Minibinder edits against a Lachnospiraceae BIG2 domain-containing protein

Target sequence: MAKLGGKYPAKAIKTLKSTATRITKFNNRKIDGKGVYTIYVVAMKREGGKETELAKSIVGIVAGGKDAKYTNVRSITLKTKTLSVAAGASAKIKAKTVRVDKKKKLADKKTKEFRYASSDNSIATVDENGNVTGVKAGTCKVYVYSKNGLAKAVSVTVK

Starting binder: QDDSPFVLELEIFPRPVELPDPEKVPPPTPDGVLVEVPPGLRPSAEVLEAVARAHRRIEDDIAR

This is the structural model for those sequences.
Amino acid sequence: MAKLGGKYPAKAIKTLKSTATRITKFNNRKIDGKGVYTIYVVAMKREGGKETELAKSIVGIVAGGKDAKYTNVRSITLKTKTLSVAAGASAKIKAKTVRVDKKKKLADKKTKEFRYASSDNSIATVDENGNVTGVKAGTCKVYVYSKNGLAKAVSVTVK
Amino acid sequence: QDDSPFVLELEIFPRPVELPDPEKVPPPTPDGVLVEVPPGLRPSAEVLEAVARAHRRIEDDIAR
Repeated sequence: MAKLGGKYPAKAIKTLKSTATRITKFNNRKIDGKGVYTIYVVAMKREGGKETELAKSIVGIVAGGKDAKYTNVRSITLKTKTLSVAAGASAKIKAKTVRVDKKKKLADKKTKEFRYASSDNSIATVDENGNVTGVKAGTCKVYVYSKNGLAKAVSVTVK
Repeated sequence: QDDSPFVLELEIFPRPVELPDPEKVPPPTPDGVLVEVPPGLRPSAEVLEAVARAHRRIEDDIAR
């Protein structure tokens, strides 16, 4: 377990090829389920001593199961499942989180409840508050993702 | 095209001061954990699913 307020560890925990195993240690320390963690997974290809990054999960904030204050997002409920806007017009995505423990809060007040990303900014863009702006006629997806990296897709049509 | 063999590397840190925004436009991904890819690469579905699955397993392990 890393100390609260300590520096980031320099090296990641390494897992086996193509399948993550259960993680019970971090730098020879047991993960004790207390506190809040930042995680991501990277897929690496190795050829002749060269390493190439293939993919990376979005960075997630994860509360330990034994933390007294904080819980995690279990799921995202989209109130806006589809969205149609004219080019140049905007509309806001409406979504809610479902917490694992309703009696606890989501960690890290500086991080917004949701982050957003467009699958194709040439068709539609999205700002940090979930306002989607149409750019060019077409269709794309806007991803809504929670602090722990879970995501849902909104289908966007720009006319 | 075929990205095998590959390995998964996990990074676990204490709570950060700041959560970085994605640096690149995310690719289309299956429902679940959002997965980013480097520009110009098109990893297989196997790679994307393995990354997403591993992320959820680490989250579950921490959250127990």

All structures here, and every gain, loss or lack of change, are computed rather than measured.

Mutant 1. G32L and H55M edit the starting binder, the first running best. Loop residue Gly32 makes a backbone hydrogen bond with target Ala151, while helical His55 lies against target Ile39 and hydrogen-bonds to Ser57 and Asn148. Predicted binding is reduced. The pose shifts, Leu32 finds no stable contact, and Met55 keeps only packing, against target Ile39, Val41 and Ser57. The lost hydrogen bonds are a likely cost, though either edit could be responsible.

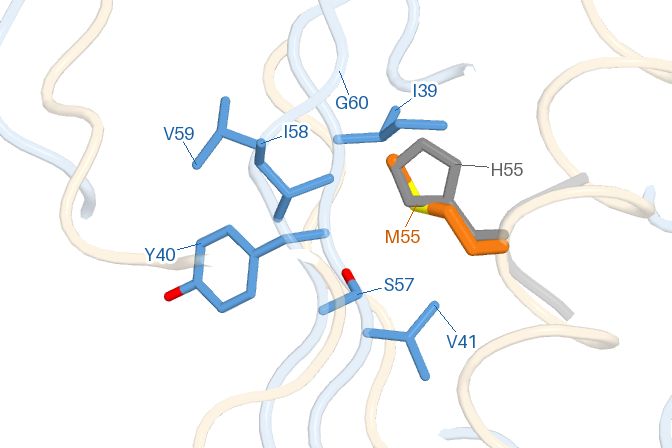
H55M near target Ile39, Val41 and Ser57, with the old side chain gray, the new one orange and target residues blue. Throughout, dashed lines are the polar contacts of just the one model drawn; the text goes by what most predictions agree on, which may be fewer bonds.

Mutant 2. L8Y replaces a leucine in the binder's strand that rests on target Ala20, Val41 and Ala43. The mutant ranks lower. Tyr8 only grazes the target, and neighboring Val7 and Glu9 lose their backbone pairing with target Met44 and Val42. The ring is probably too large for this site and pries the strands apart.

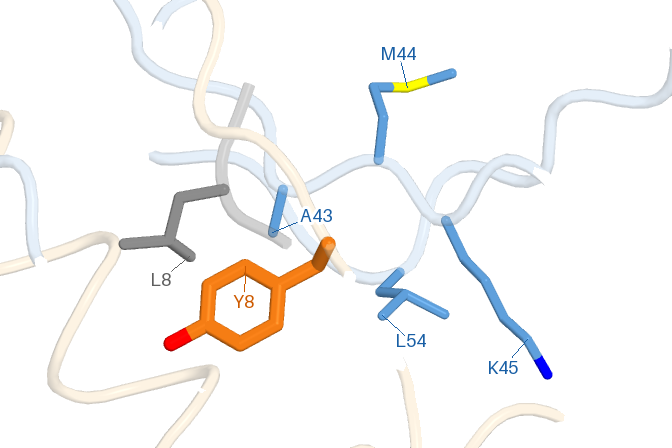
L8Y near target Ala43 and Met44, with the old binder laid onto the new pose.

Mutant 3. E9L comes with R57T. Strand residue Glu9 pairs with target Val42 and forms a salt bridge with Arg46, but sits near the like-charged Glu51. Helical Arg57 hydrogen-bonds to the backbone of target Ala20. Predicted binding is essentially unchanged. Leu9 keeps the pairing and lies against target Thr15 and Met44, while Thr57 brushes Thr21. Added packing and relief of repulsion may offset the lost polar contacts.

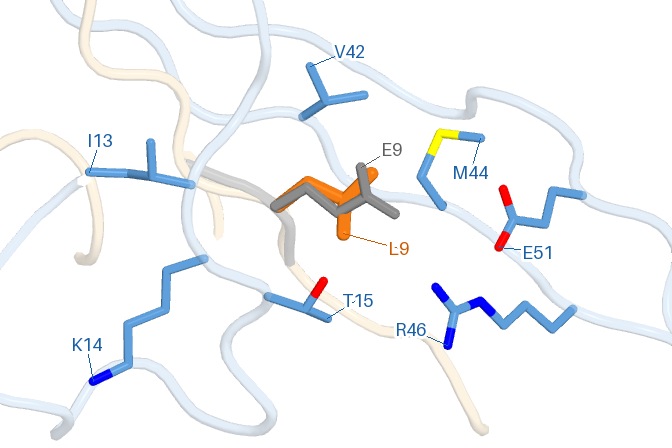
E9L among target Thr15, Met44, Arg46 and Glu51.

Mutant 4. F13R removes a strand phenylalanine that covers target Tyr8, Pro9 and Thr38 and pairs with the Thr38 backbone. The calculation shows no clear preference. Arg13 instead lies against target Tyr40 and hydrogen-bonds to it, which may compensate for the contacts it gives up.

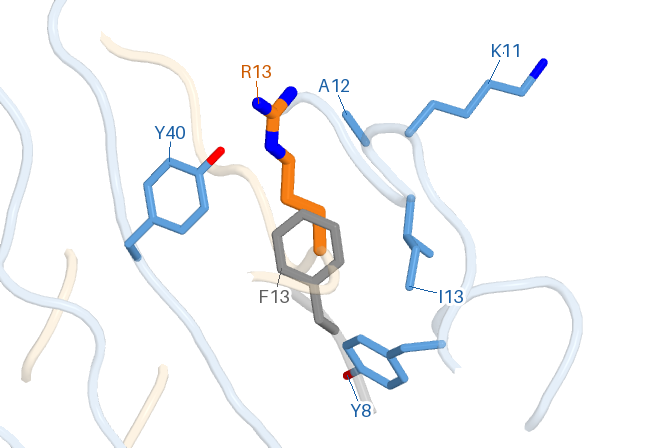
F13R near target Tyr8 and Tyr40, with the old binder laid onto the new pose.

Mutant 5. P43M changes a binder loop proline that rests on target Leu54. Predicted binding is greatly reduced. Met43 still touches that leucine, so the contacts hardly explain so large a drop. Proline's rigid ring may be needed to shape the loop leading into the helix.

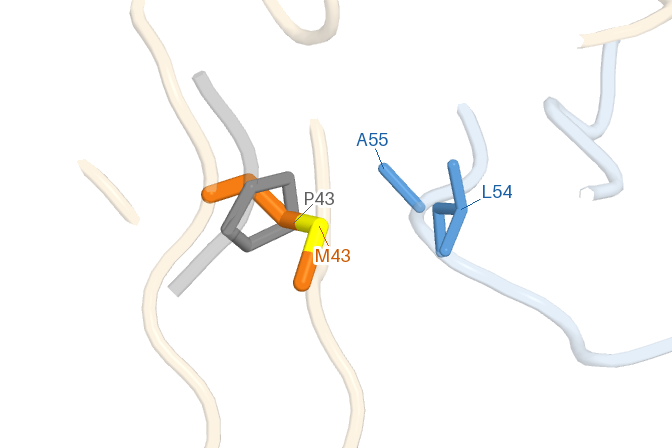
P43M beside target Leu54 and Ala55.

Mutant 6. A63R lengthens a residue at the end of the binder's helix that only skims target Ala63, Gly64, Gly65 and Asn72. It is disfavored by the calculation. Arg63 gains a backbone hydrogen bond with target Gly65 and packs against Asn72, while binder Arg15 loses its bond to target Val36. The contacts give no clear reason for the decline.

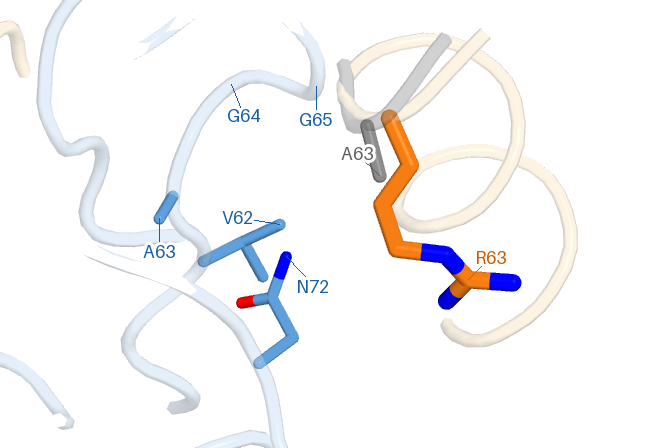
A63R near target Gly65 and Asn72.

Mutant 7. G32I and V35Q both fall in the binder's long loop, where Gly32 bonds to target Ala151 and Val35 lightly touches target Ala55, Lys56 and Ser57. This pair ranks lower. The pose moves, both new residues merely graze target Lys56, and binder Leu34 and Glu36 lose their backbone bonds to target Ile58 and Lys56. Branched isoleucine may not accept glycine's backbone shape, though V35Q could also contribute.

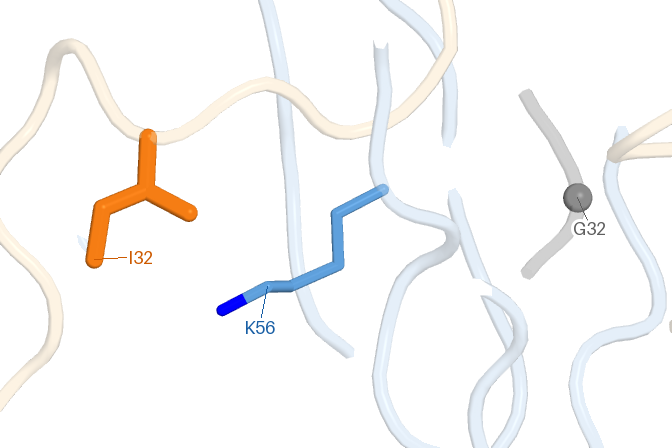
G32I near target Lys56, with the old binder laid onto the new pose.

Mutant 8. F6Q is combined with V51N. Phe6, just before the binder's strand, has slight contact with target Ser18, Ala43, Met44 and Leu54. Helical Val51 sits against target Val41, Ala43, Lys56 and Ser57. The mutant ranks far lower, and no reliable complex is predicted. A polar amide on the hydrophobic Val41 and Ala43 patch is a plausible cause, but losing the phenylalanine may matter too.

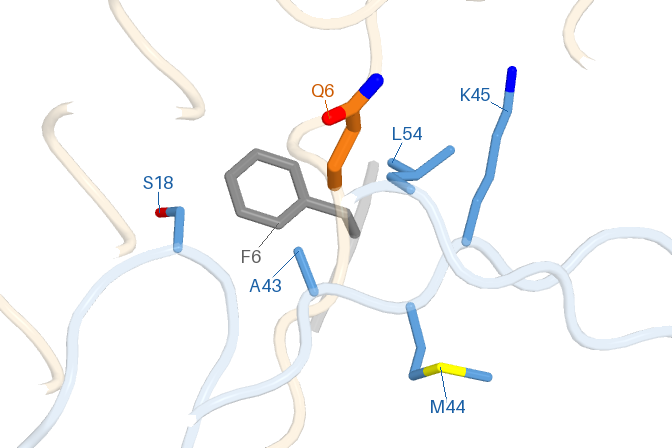
F6Q near target Ser18, Ala43 and Leu54, with the mutant laid onto the earlier pose.

Mutant 9. P38E puts an acid in place of a loop proline that lies against target Glu53 and Leu54. Predicted binding is reduced. Glu38 gives up that packing and brings its negative charge close to target Glu53, so repulsion is a likely contributor.

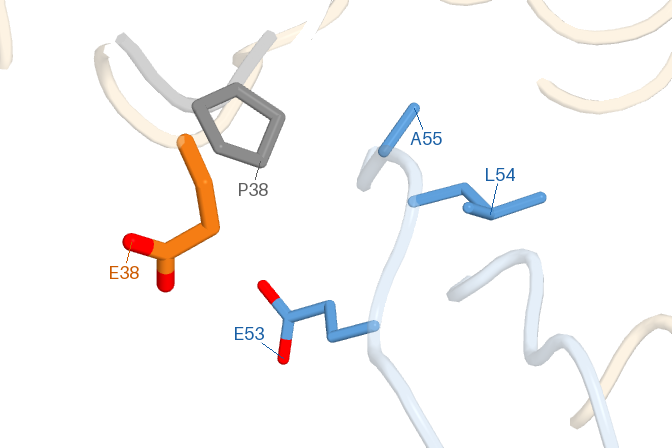
P38E beside target Glu53 and Leu54.

Mutant 10. I12M and A54P alter the binder's strand and helix. Ile12 nestles against target Phe26, Tyr37 and Ile39, and Ala54 touches target Val41. The calculation strongly disfavors the pair and cannot place the binder with confidence. Proline lacks the backbone NH needed in mid-helix and probably disrupts it, although the methionine's share is unknown.

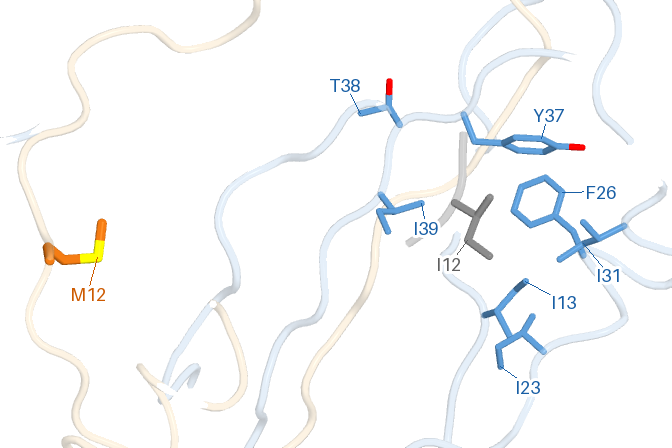
I12M near target Phe26, Tyr37 and Ile39, with the mutant laid onto the earlier pose.

Mutant 11. E59K and I62K put lysines near the end of the helix. Glu59 touches target Val62 and hydrogen-bonds to Asn148, while Ile62 packs against target Tyr37 and Val62 and bonds to the Gly65 backbone. Predicted binding is sharply reduced, with no trustworthy pose. Charge at the isoleucine's hydrophobic site is a likely problem, and added positive charge may also suit this lysine-rich target poorly.

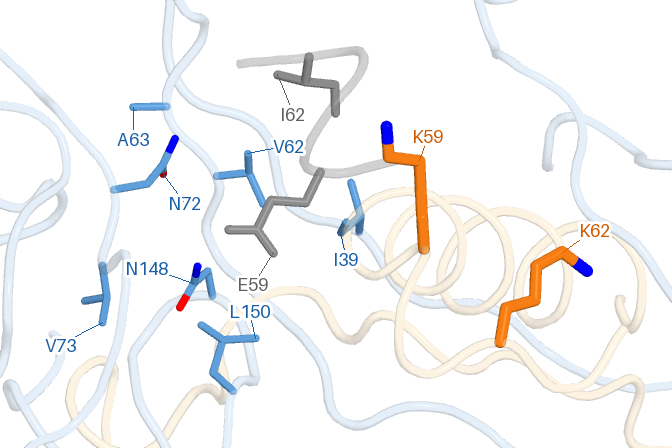
I62K and E59K near target Val62 and Asn148, with the mutant laid onto the earlier pose.

Mutant 12. G32M accompanies L34I in the long loop. Gly32 bonds to target Ala151, and Leu34 pairs with target Ile58 while lying against it, Tyr143 and Tyr145. The result ranks lower. Met32 loses the backbone bond, and Ile34 keeps its pairing but no longer reaches target Tyr143. Every mutant that replaces Gly32 loses this bond and ranks lower, which suggests a need for glycine, although none changes it alone.

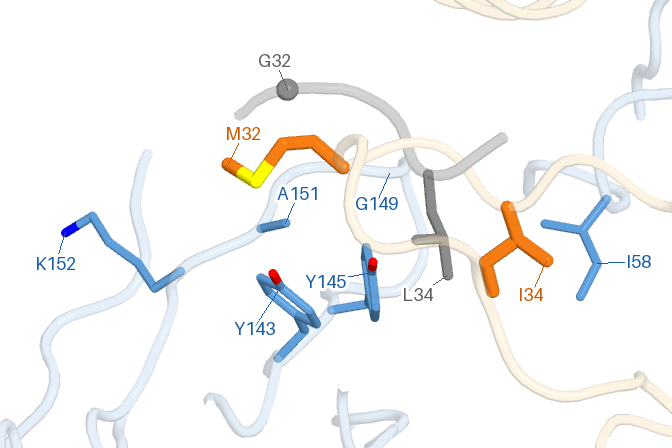
L34I and G32M near target Ile58, Tyr143, Tyr145 and Ala151.

Mutant 13. V7T adds a hydroxyl at a strand position that pairs with and rests on target Met44. The ranking stays about level. Thr7 keeps the backbone bond, packs against target Thr15 instead and hydrogen-bonds to Arg46. Threonine has much the same shape as valine and also suits strands, which probably explains the tolerance.

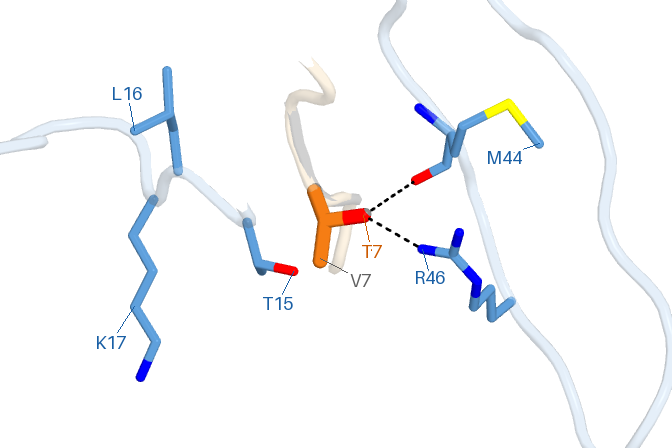
V7T among target Thr15, Met44 and Arg46.

Mutant 14. P38M and R57L replace the loop proline on target Glu53 and Leu54 and the helical arginine bonded to target Ala20. The combination is disfavored by the calculation. Met38 keeps the packing and adds a backbone bond to target Leu54, and Leu57 trades arginine's hydrogen bond for contact with target Phe26. Binder Val7 and Val47 lose packing against target Met44 and Leu54, respectively, so losses elsewhere may outweigh the local gains.

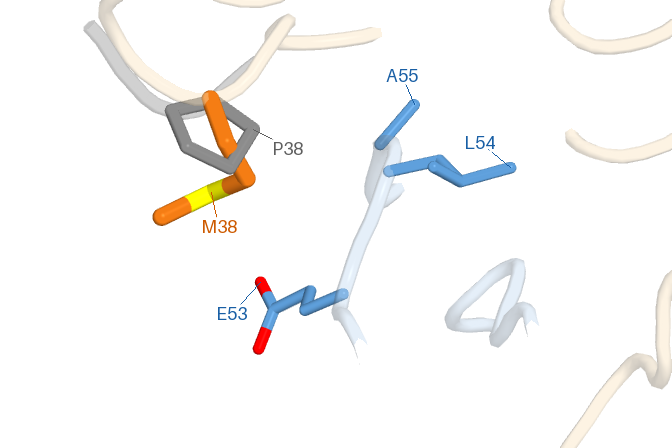
P38M beside target Glu53 and Leu54.

Mutant 15. P14K and P38Q remove two loop prolines, the first touching target Pro9 and the second target Glu53 and Leu54. Predicted binding is about unchanged. Lys14 forms a salt bridge with target Asp32, bonds to the Lys34 backbone and lies against Tyr37. Gln38 stays on target Glu53 without glutamate's charge clash. Either both edits are tolerated, or a gain at one hides a loss at the other.

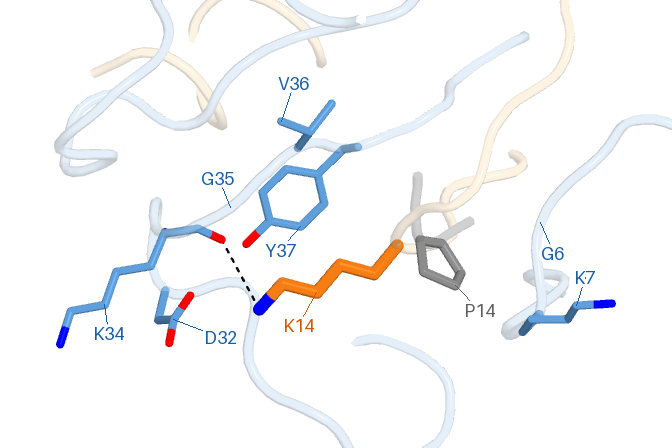
P14K near target Asp32, Lys34 and Tyr37.

Mutant 16. F13V shrinks the strand residue that covers target Tyr8, Pro9 and Thr38. It ranks alongside the running best. Val13 keeps only its pairing and packing with target Thr38, while binder Leu8 gains contact with target Leu16. Since arginine is also tolerated, the ring at position 13 appears dispensable.

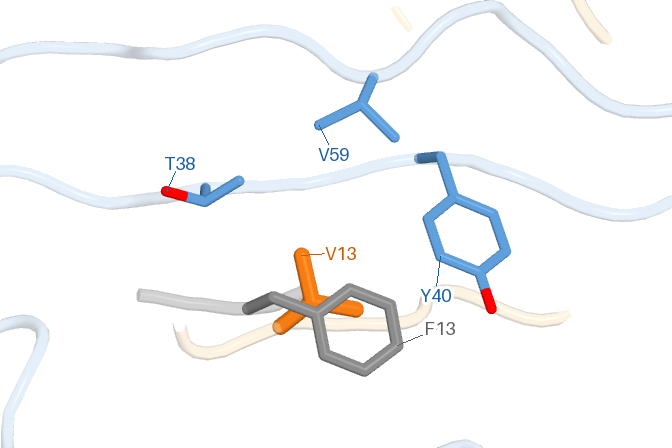
F13V near target Thr38 and Tyr40, with the old binder laid onto the new pose.

Mutant 17. E11F replaces a strand glutamate that pairs with target Tyr40 and lies against its side chain. Predicted binding is improved, and this mutant becomes the running best. Phe11 preserves the pairing and spreads across target Lys11, Ala12, Tyr40 and Val42, while binder Leu8 gains a backbone bond with target Leu16. An aromatic ring probably covers this largely nonpolar surface better than a carboxylate does.

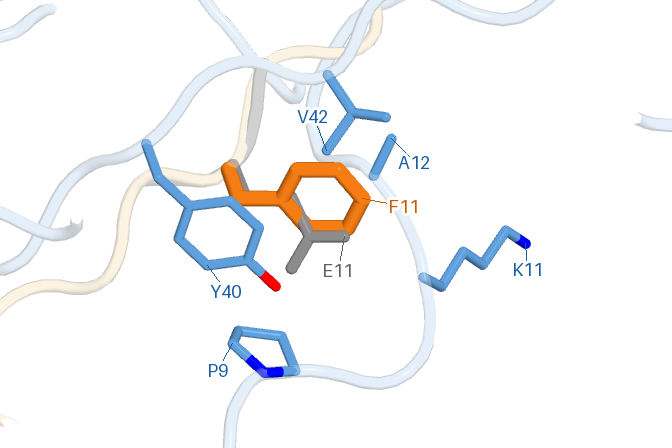
E11F among target Lys11, Ala12, Tyr40 and Val42.

Mutant 18. L34Y and E59Q are made on top of E11F. Here Leu34 bonds to the backbones of target Ile58 and Gly149 and packs against Ile58, Tyr143, Tyr145 and Ala151. Glu59 touches target Val62 and bonds to Asn148. The mutant ranks lower than the running best. Tyr34 keeps its backbone bonds but loses target Tyr143 and Ala151, while Gln59 makes contacts much like glutamate's. As with isoleucine, a poorer fit at position 34 seems likely, though neither replacement is tested alone.

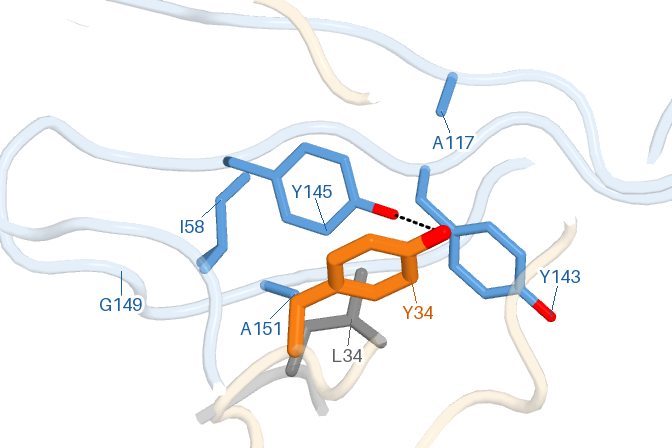
L34Y among target Ile58, Tyr143, Tyr145 and Ala151.

Mutant 19. K24Y and E59A are also added to the E11F design. Loop residue Lys24 has no lasting target contact, and helical Glu59 touches target Val62 and bonds to Asn148. The pair is favored by the calculation and is carried forward. Tyr24 only brushes target Met1, Glu53 and Lys56, and Ala59 keeps just the Val62 contact. Binder Thr29 and Asp31 gain hydrogen bonds to target Tyr143 and Ala153. The loop may be better seated and alanine may steady the helix, but neither edit can be credited alone.

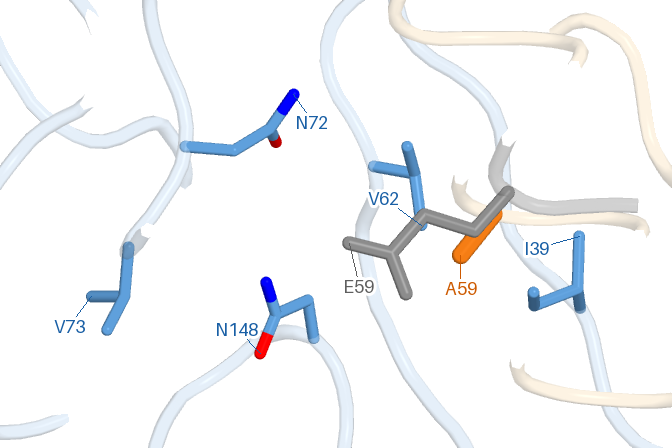
E59A near target Val62 and Asn148.

The best design overall carries E11F, K24Y and E59A. It ranks far higher than the start, and its interface is predicted with confidence.

Final binder: QDDSPFVLELFIFPRPVELPDPEYVPPPTPDGVLVEVPPGLRPSAEVLEAVARAHRRIADDIAR

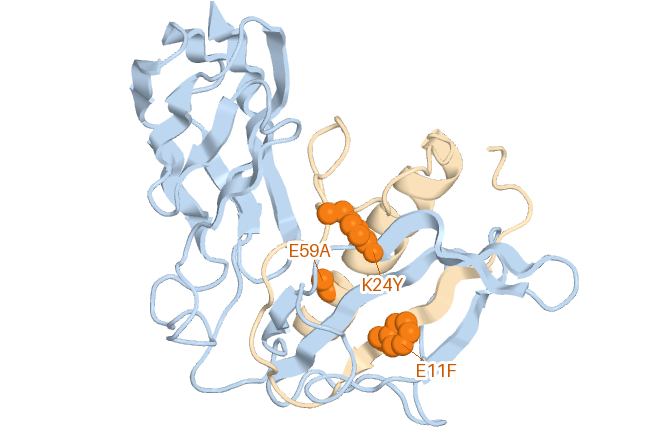
The final complex, with the target pale blue, the binder pale orange and the side chains that differ from the start as orange spheres.

For this target, the predictions favor a binder strand, residues 7 to 13, paired with the target backbone from Thr38 to Met44. They favor leucine over tyrosine at position 8 and phenylalanine over glutamate at 11, facing target Tyr40 and Val42. Positions 7 and 13 tolerate some polar replacements. Binder Ile12, Val51, Ala54, Ile58 and Ile62 cover the target's hydrophobic surface around Tyr37, Ile39, Val41 and Val62 and appear best kept nonpolar, with His55 supplying hydrogen bonds and a small alanine sufficing at 59. In the long loop, Gly32 and Leu34 seem to hold the binder against target Ala151, Ile58, Tyr143 and Tyr145, although the evidence for the loop and helix comes mostly from paired edits.

The predictions argue against an acid facing target Glu53, methionine in place of binder Pro43 and arginine at 63. Less certainly, they also disfavor replacing Gly32 or Leu34, placing polar or charged side chains at 51 or 62, and putting proline inside the helix.